The target was a pentapeptide repeat-containing protein from an Anaerolineae bacterium, with the sequence: MAKITEDEFRETVQHQRDLGKVPAFRRMDLSNLGLYEADLDGVDLSGSDLSAANLGKAKLRKAILANADLSGVDFALADLSGADLSGADMLQTNLRDANLTGARLRGAVLTGVNLAGATLDDTDLAGLQFDAYTRWPVGFDPKAAGAVRSRA

The starting design was a 67-residue helical minibinder: SEKLDAVRLKIDHFAELAEESGSEEKMGLAREQYQIYDQAVQAKSEKEQSLILKKLYPVMKKLRDKL

The site lay across a series of target loops. The binder's first helix met the target around Gln92, Asp131, Tyr133 and the terminal Arg151 and Ala152, while its third helix ran from Ser31 and Asn32 past Ser71, Gly72 and Leu91, near the acidic Asp69 and Asp89. All structures and effects on binding described here were computed from models of the complex, not measured. Each step mutated the best binder so far, called the parent, and was compared with it.

The first step changed leucine 51 and methionine 60 to phenylalanine, and was computed to be strongly unfavorable. In the parent, Leu51 rested against the target's Asn32, and Met60 against its Leu91 and Gln92. The variant had no reliable docking position. Rigid rings may have fitted poorly here, although neither mutation was tested alone.

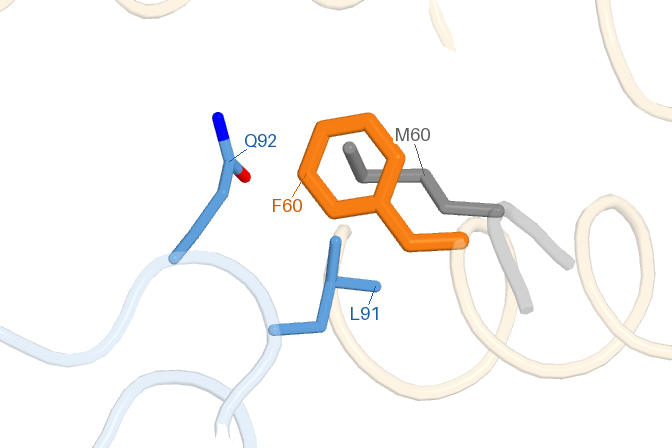
Methionine 60 to phenylalanine beside Leu91 and Gln92, with the old side chain gray, the new one orange and target residues blue. The close-ups each come from a single predicted structure, whose polar contacts are dashed; the text follows the consensus of the predictions, so the two can differ.

Lysine 10 to phenylalanine with arginine 64 to lysine was also computed to be very unfavorable. Lys10 had formed a salt bridge with the target's Asp131, and Arg64 with its Asp89. Phenylalanine cannot pair with a carboxylate, and lysine has less reach than arginine, but without a dependable model of the complex their effects could not be separated.

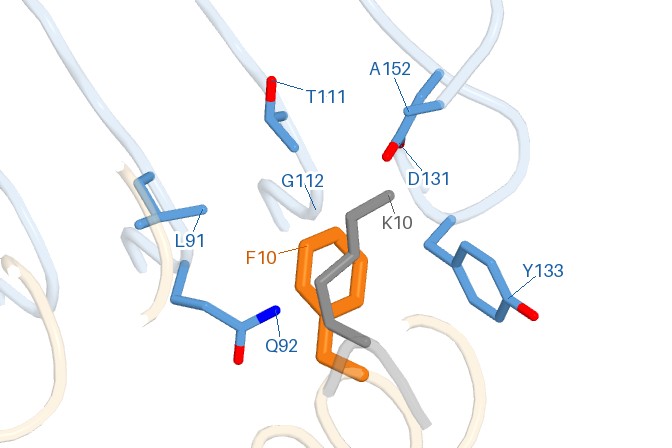
Lysine 10 to phenylalanine among target Gln92, Thr111, Asp131 and Tyr133.

Leucine 9 to alanine and lysine 61 to glutamine together gave a large unfavorable change in predicted binding. Leu9 had packed against the target's Tyr133, while Lys61 paired with Asp69, hydrogen-bonded to Ser71 and lay against Leu91. Less packing and the missing charge could each explain why the binder was no longer placed with confidence.

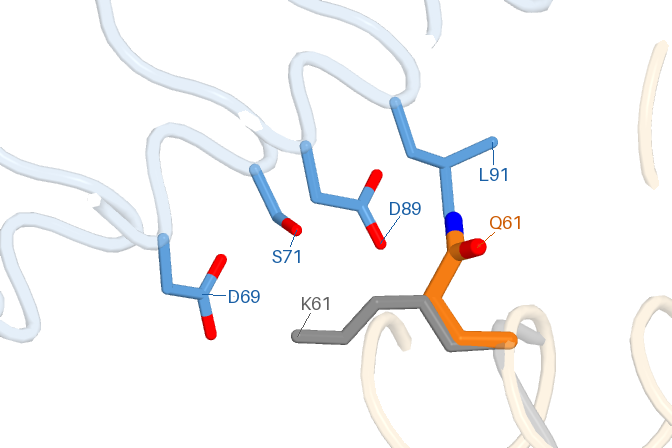
Lysine 61 to glutamine, overlaid on the parent's pose near target Asp69, Ser71 and Leu91.

The next step, leucine 9 to serine with lysine 61 to tyrosine, was likewise computed to be highly unfavorable. Placement was again uncertain. Serine offered little surface to the target's Tyr133, and tyrosine, though able to hydrogen-bond, brought no positive charge to Asp69.

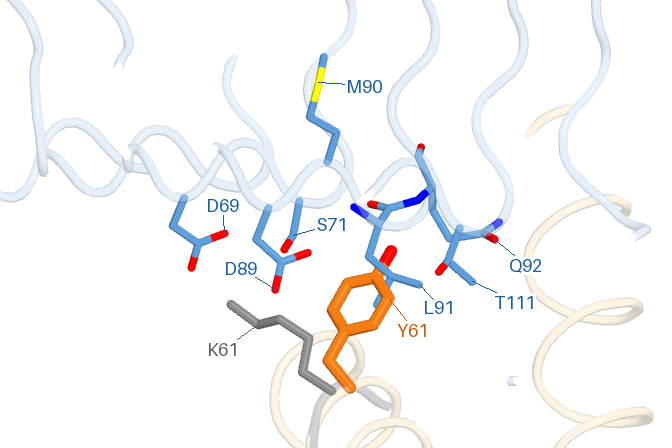
Lysine 61 to tyrosine, overlaid on the parent's pose near target Asp69, Ser71 and Asp89.

For glutamate 2 to glutamine with arginine 64 to alanine, the computed effect was sharply unfavorable. No credible complex emerged. Because Glu2 had no stable target contact in this parent, the likelier cause was the removal of Arg64, which had paired with the target's Asp89 and packed against Ala152.

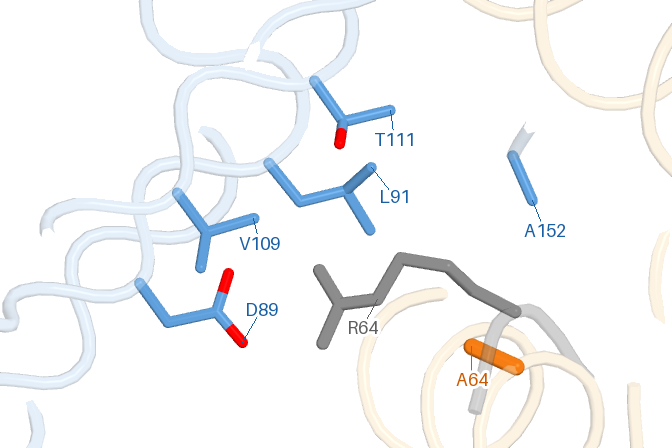
Arginine 64 to alanine, overlaid on the parent's pose near target Asp89 and Ala152.

Leucine 51 to methionine with tyrosine 57 to leucine proved very unfavorable in the calculation. Met51 lost the contact with the target's Asn32, and Leu57 still covered Ser71 and Gly72 but no longer reached Gln92. The binder's Ser50 also lost its hydrogen bond to Asn32. A broad ring may have suited these small target residues better than a branched chain.

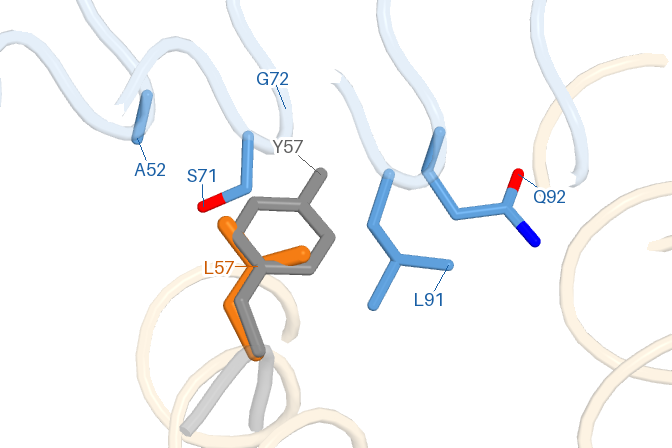
Tyrosine 57 to leucine beside target Ser71, Gly72 and Gln92.

Alanine 6 to valine with lysine 10 to alanine was computed to be essentially neutral, so the parent was retained. Position 6 only grazed the target's Gln92 before and after. Ala10 gave up the salt bridge to Asp131 and the packing on Gln92, Thr111 and Tyr133, while the binder's Phe14 gained contact with Thr111. The lysine apparently contributed less than its contacts implied.

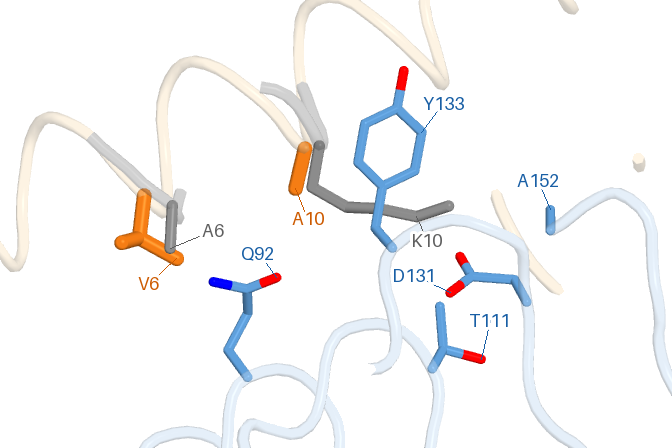
Lysine 10 to alanine and alanine 6 to valine near target Gln92, Asp131 and Tyr133.

Leucine 9 to glutamine with isoleucine 52 to valine was computed to be favorable, and the variant became the parent. Gln9 packed against the target's Tyr133 as leucine had, and position 52 remained without a stable target contact. The binder's Tyr57 gained packing on Leu91, hinting at a subtle resettling, but the contacts did not show which mutation helped.

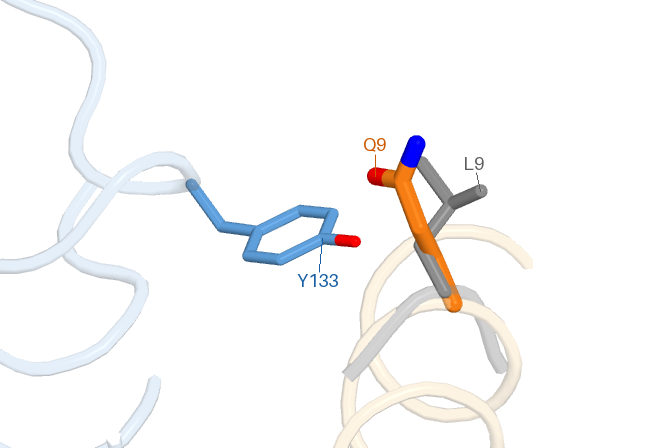
Leucine 9 to glutamine against target Tyr133.

Changing glutamate 2 to phenylalanine and arginine 64 to leucine had a strongly unfavorable computed effect. In the new parent, Glu2 formed a salt bridge with the target's Arg135, and Arg64 still paired with Asp89. Neither hydrophobic replacement could supply such a pairing, which may explain why the docking became unreliable.

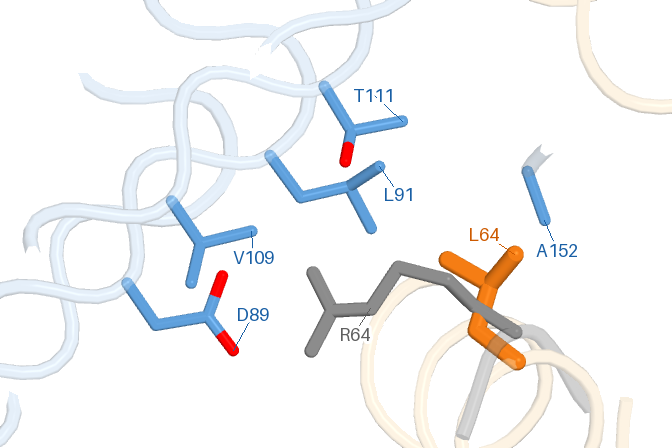
Arginine 64 to leucine, overlaid on the parent's pose near target Asp89, Thr111 and Ala152.

Lysine 10 to glutamine with methionine 27 to isoleucine was computed to be strongly favorable, and both mutations were carried forward. Gln10 replaced the lysine's salt bridge and packing with hydrogen bonds to the target's Gln92 and Asp131. The binder's Val7 gained packing on Gln92, and Phe14 on Thr111. A shorter side chain that both donates and accepts hydrogen bonds plausibly fitted better, though Ile27, without a stable target contact, may have helped indirectly.

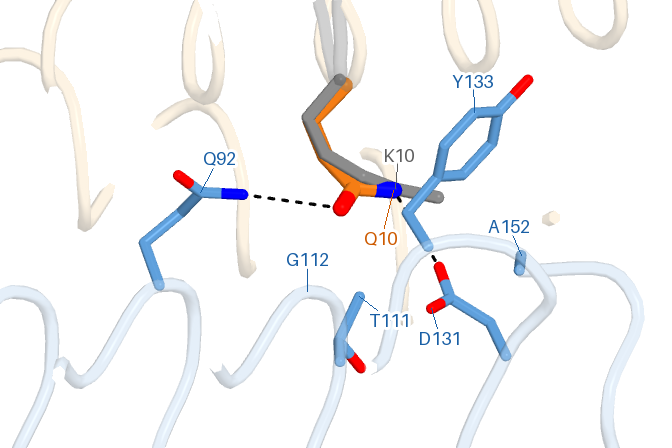
Lysine 10 to glutamine among target Gln92, Thr111 and Asp131.

With glutamate 20 to tryptophan and lysine 61 to tyrosine, the prediction was heavily unfavorable. The parent's Glu20 had paired with the target's Arg151, and Lys61 with Asp69. Both charges gave way to bulky rings, and the model could not settle on a placement.

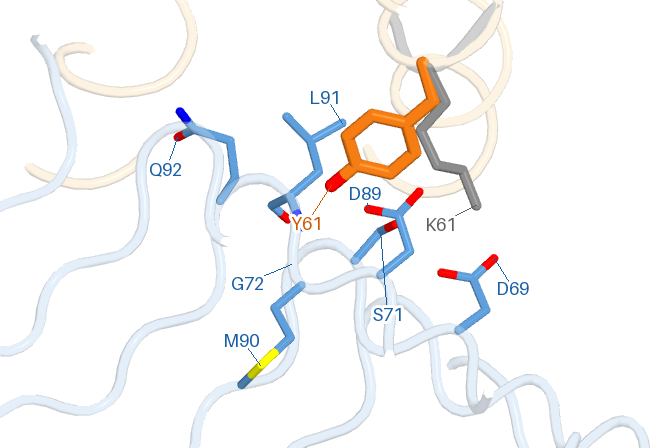
Lysine 61 to tyrosine, overlaid on the parent's pose near target Asp69, Asp89 and Leu91.

Glutamate 20 to glutamine with arginine 64 to lysine was computed to be plainly unfavorable. Gln20 only brushed the target's Arg151. Lys64 kept the packing on Thr111 and Ala152 but lost the salt bridge to Asp89, suggesting that positive charge alone was insufficient and that arginine's reach or shape mattered.

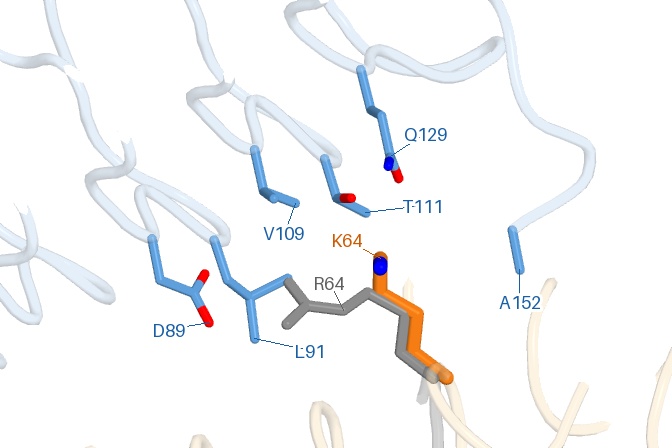
Arginine 64 to lysine near target Asp89, Thr111 and Ala152.

A large unfavorable effect was computed for glutamate 2 to tyrosine with tyrosine 57 to lysine. Tyr2 reduced the salt bridge with the target's Arg135 to a hydrogen bond. Lys57 packed against Ser71 but left Gly72, Leu91 and Gln92. As with leucine earlier, a replacement at position 57 covered less of this patch, a likely contributor to the loss.

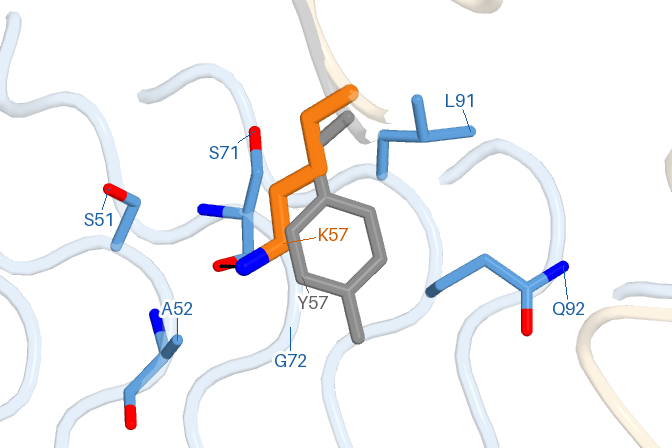
Tyrosine 57 to lysine beside target Ser71, Gly72, Leu91 and Gln92.

Glutamine 9 to phenylalanine with lysine 61 to asparagine was computed to be severely unfavorable. No trustworthy complex showed whether Phe9 could stack on the target's Tyr133. Asparagine, short and neutral, was unlikely to replace the lysine's pairing with Asp69 or its packing along Asp89 and Leu91.

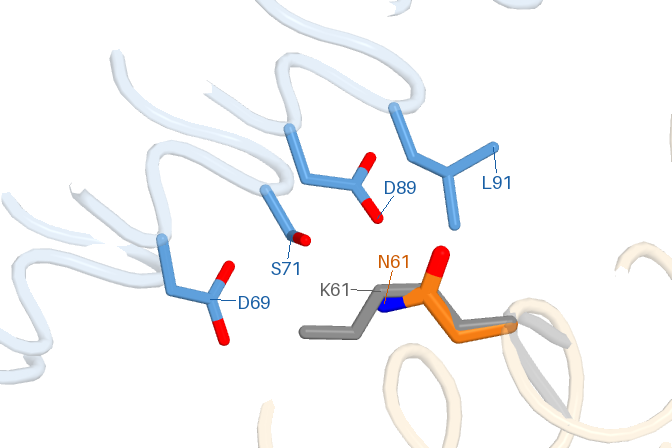
Lysine 61 to asparagine, overlaid on the parent's pose near target Asp69, Ser71 and Leu91.

Arginine 64 to tyrosine with leucine 67 to valine came out as highly unfavorable in the model. Tyr64 traded the salt bridge with the target's Asp89 for a hydrogen bond and packed against Leu91, Val109 and Ala152, while Val67 moved from Ala152 to Gln129. Although the binder's Lys61 now paired with Asp89, Val7, Phe14 and Leu17 all lost packing. The new contacts apparently came at the first helix's expense.

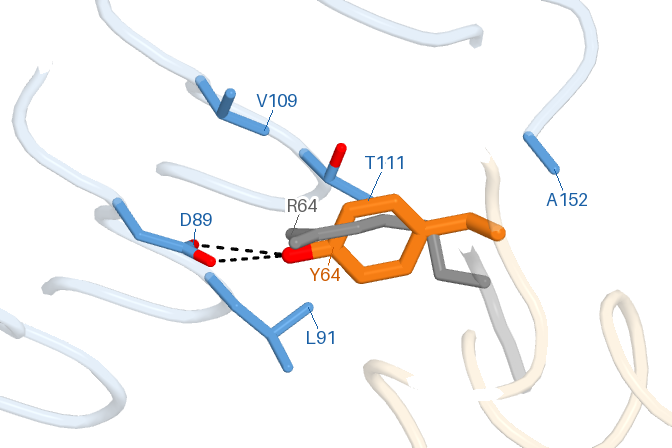
Arginine 64 to tyrosine among target Asp89, Leu91, Val109 and Ala152.

The computed result of lysine 54 to phenylalanine with arginine 64 to methionine was very unfavorable. Phe54 removed a like-charge approach to the target's Lys3 and packed on Ser31 and Ala52, but gave up the hydrogen bond to Ser31. Met64 preserved the packing on Thr111 and Ala152 without pairing with Asp89. Packing seemed unable to compensate for the lost polar interactions.

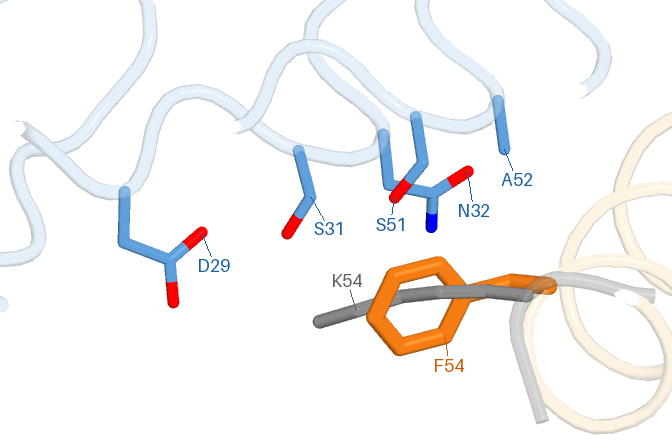
Lysine 54 to phenylalanine near target Ser31, Asn32 and Ala52.

Glutamate 20 to tyrosine with lysine 61 to threonine was computed to be deeply unfavorable. The mutations removed the charges that had paired with the target's Arg151 and Asp69. The binder's position became uncertain, as it had whenever Lys61 was replaced, although that residue was never changed alone.

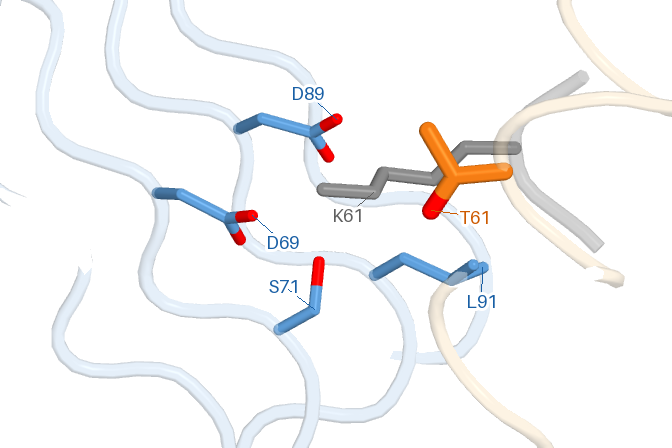
Lysine 61 to threonine, overlaid on the parent's pose near target Asp69, Ser71 and Asp89.

Alanine 6 to asparagine with glutamine 10 to serine was unfavorable by computation. Asn6 gained a hydrogen bond to the target's Arg135, but Ser10 bonded only to Gln92, releasing Asp131, and the binder's Leu17 lost its packing on Ala152. Serine was probably too short to span the gap that glutamine bridged.

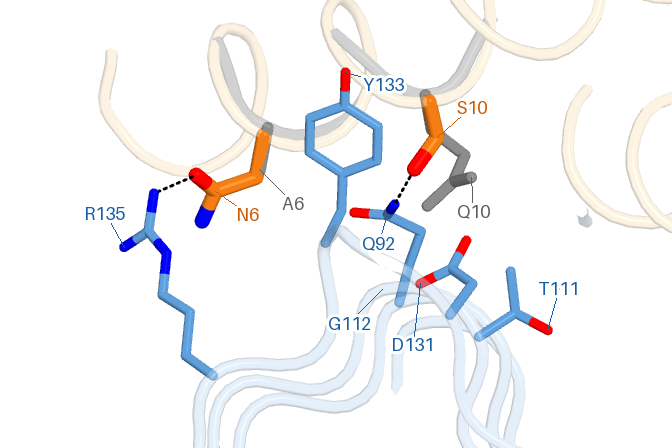
Glutamine 10 to serine and alanine 6 to asparagine near target Gln92, Asp131 and Arg135.

The best design overall carried leucine 9 to glutamine, lysine 10 to glutamine, methionine 27 to isoleucine and isoleucine 52 to valine. Its interface was modelled with confidence, and its predicted binding was far better than that of the starting design. Its sequence was: SEKLDAVRQQIDHFAELAEESGSEEKIGLAREQYQIYDQAVQAKSEKEQSLVLKKLYPVMKKLRDKL

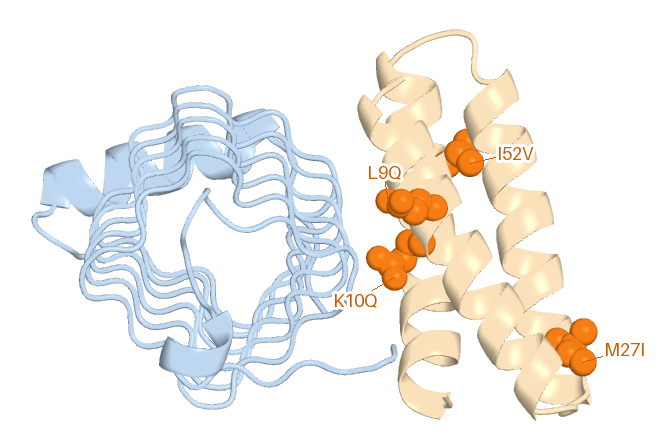
The final complex, with the target pale blue, the binder pale orange and the side chains that differ from the start as orange spheres.

Although mutations were only ever tested in pairs, the predictions favored a consistent arrangement. On the third helix, this meant lysine at 61 for the target's Asp69 and Ser71, arginine at 64 for Asp89, and tyrosine at 57 spread over Ser71, Gly72, Leu91 and Gln92. On the first helix, it meant glutamine at 10 linking the target's Gln92 and Asp131, with glutamine at 9 accommodated against Tyr133. The binder's His13, Phe14, Leu17 and Ser50 made supporting contacts but were never varied, and the value of Glu2 and Glu20, which faced target arginines, was not isolated. The predictions argued against removing the charge at 61, replacing the arginine at 64 even with lysine, giving up the ring at 57, or trading polar contacts for hydrophobic bulk.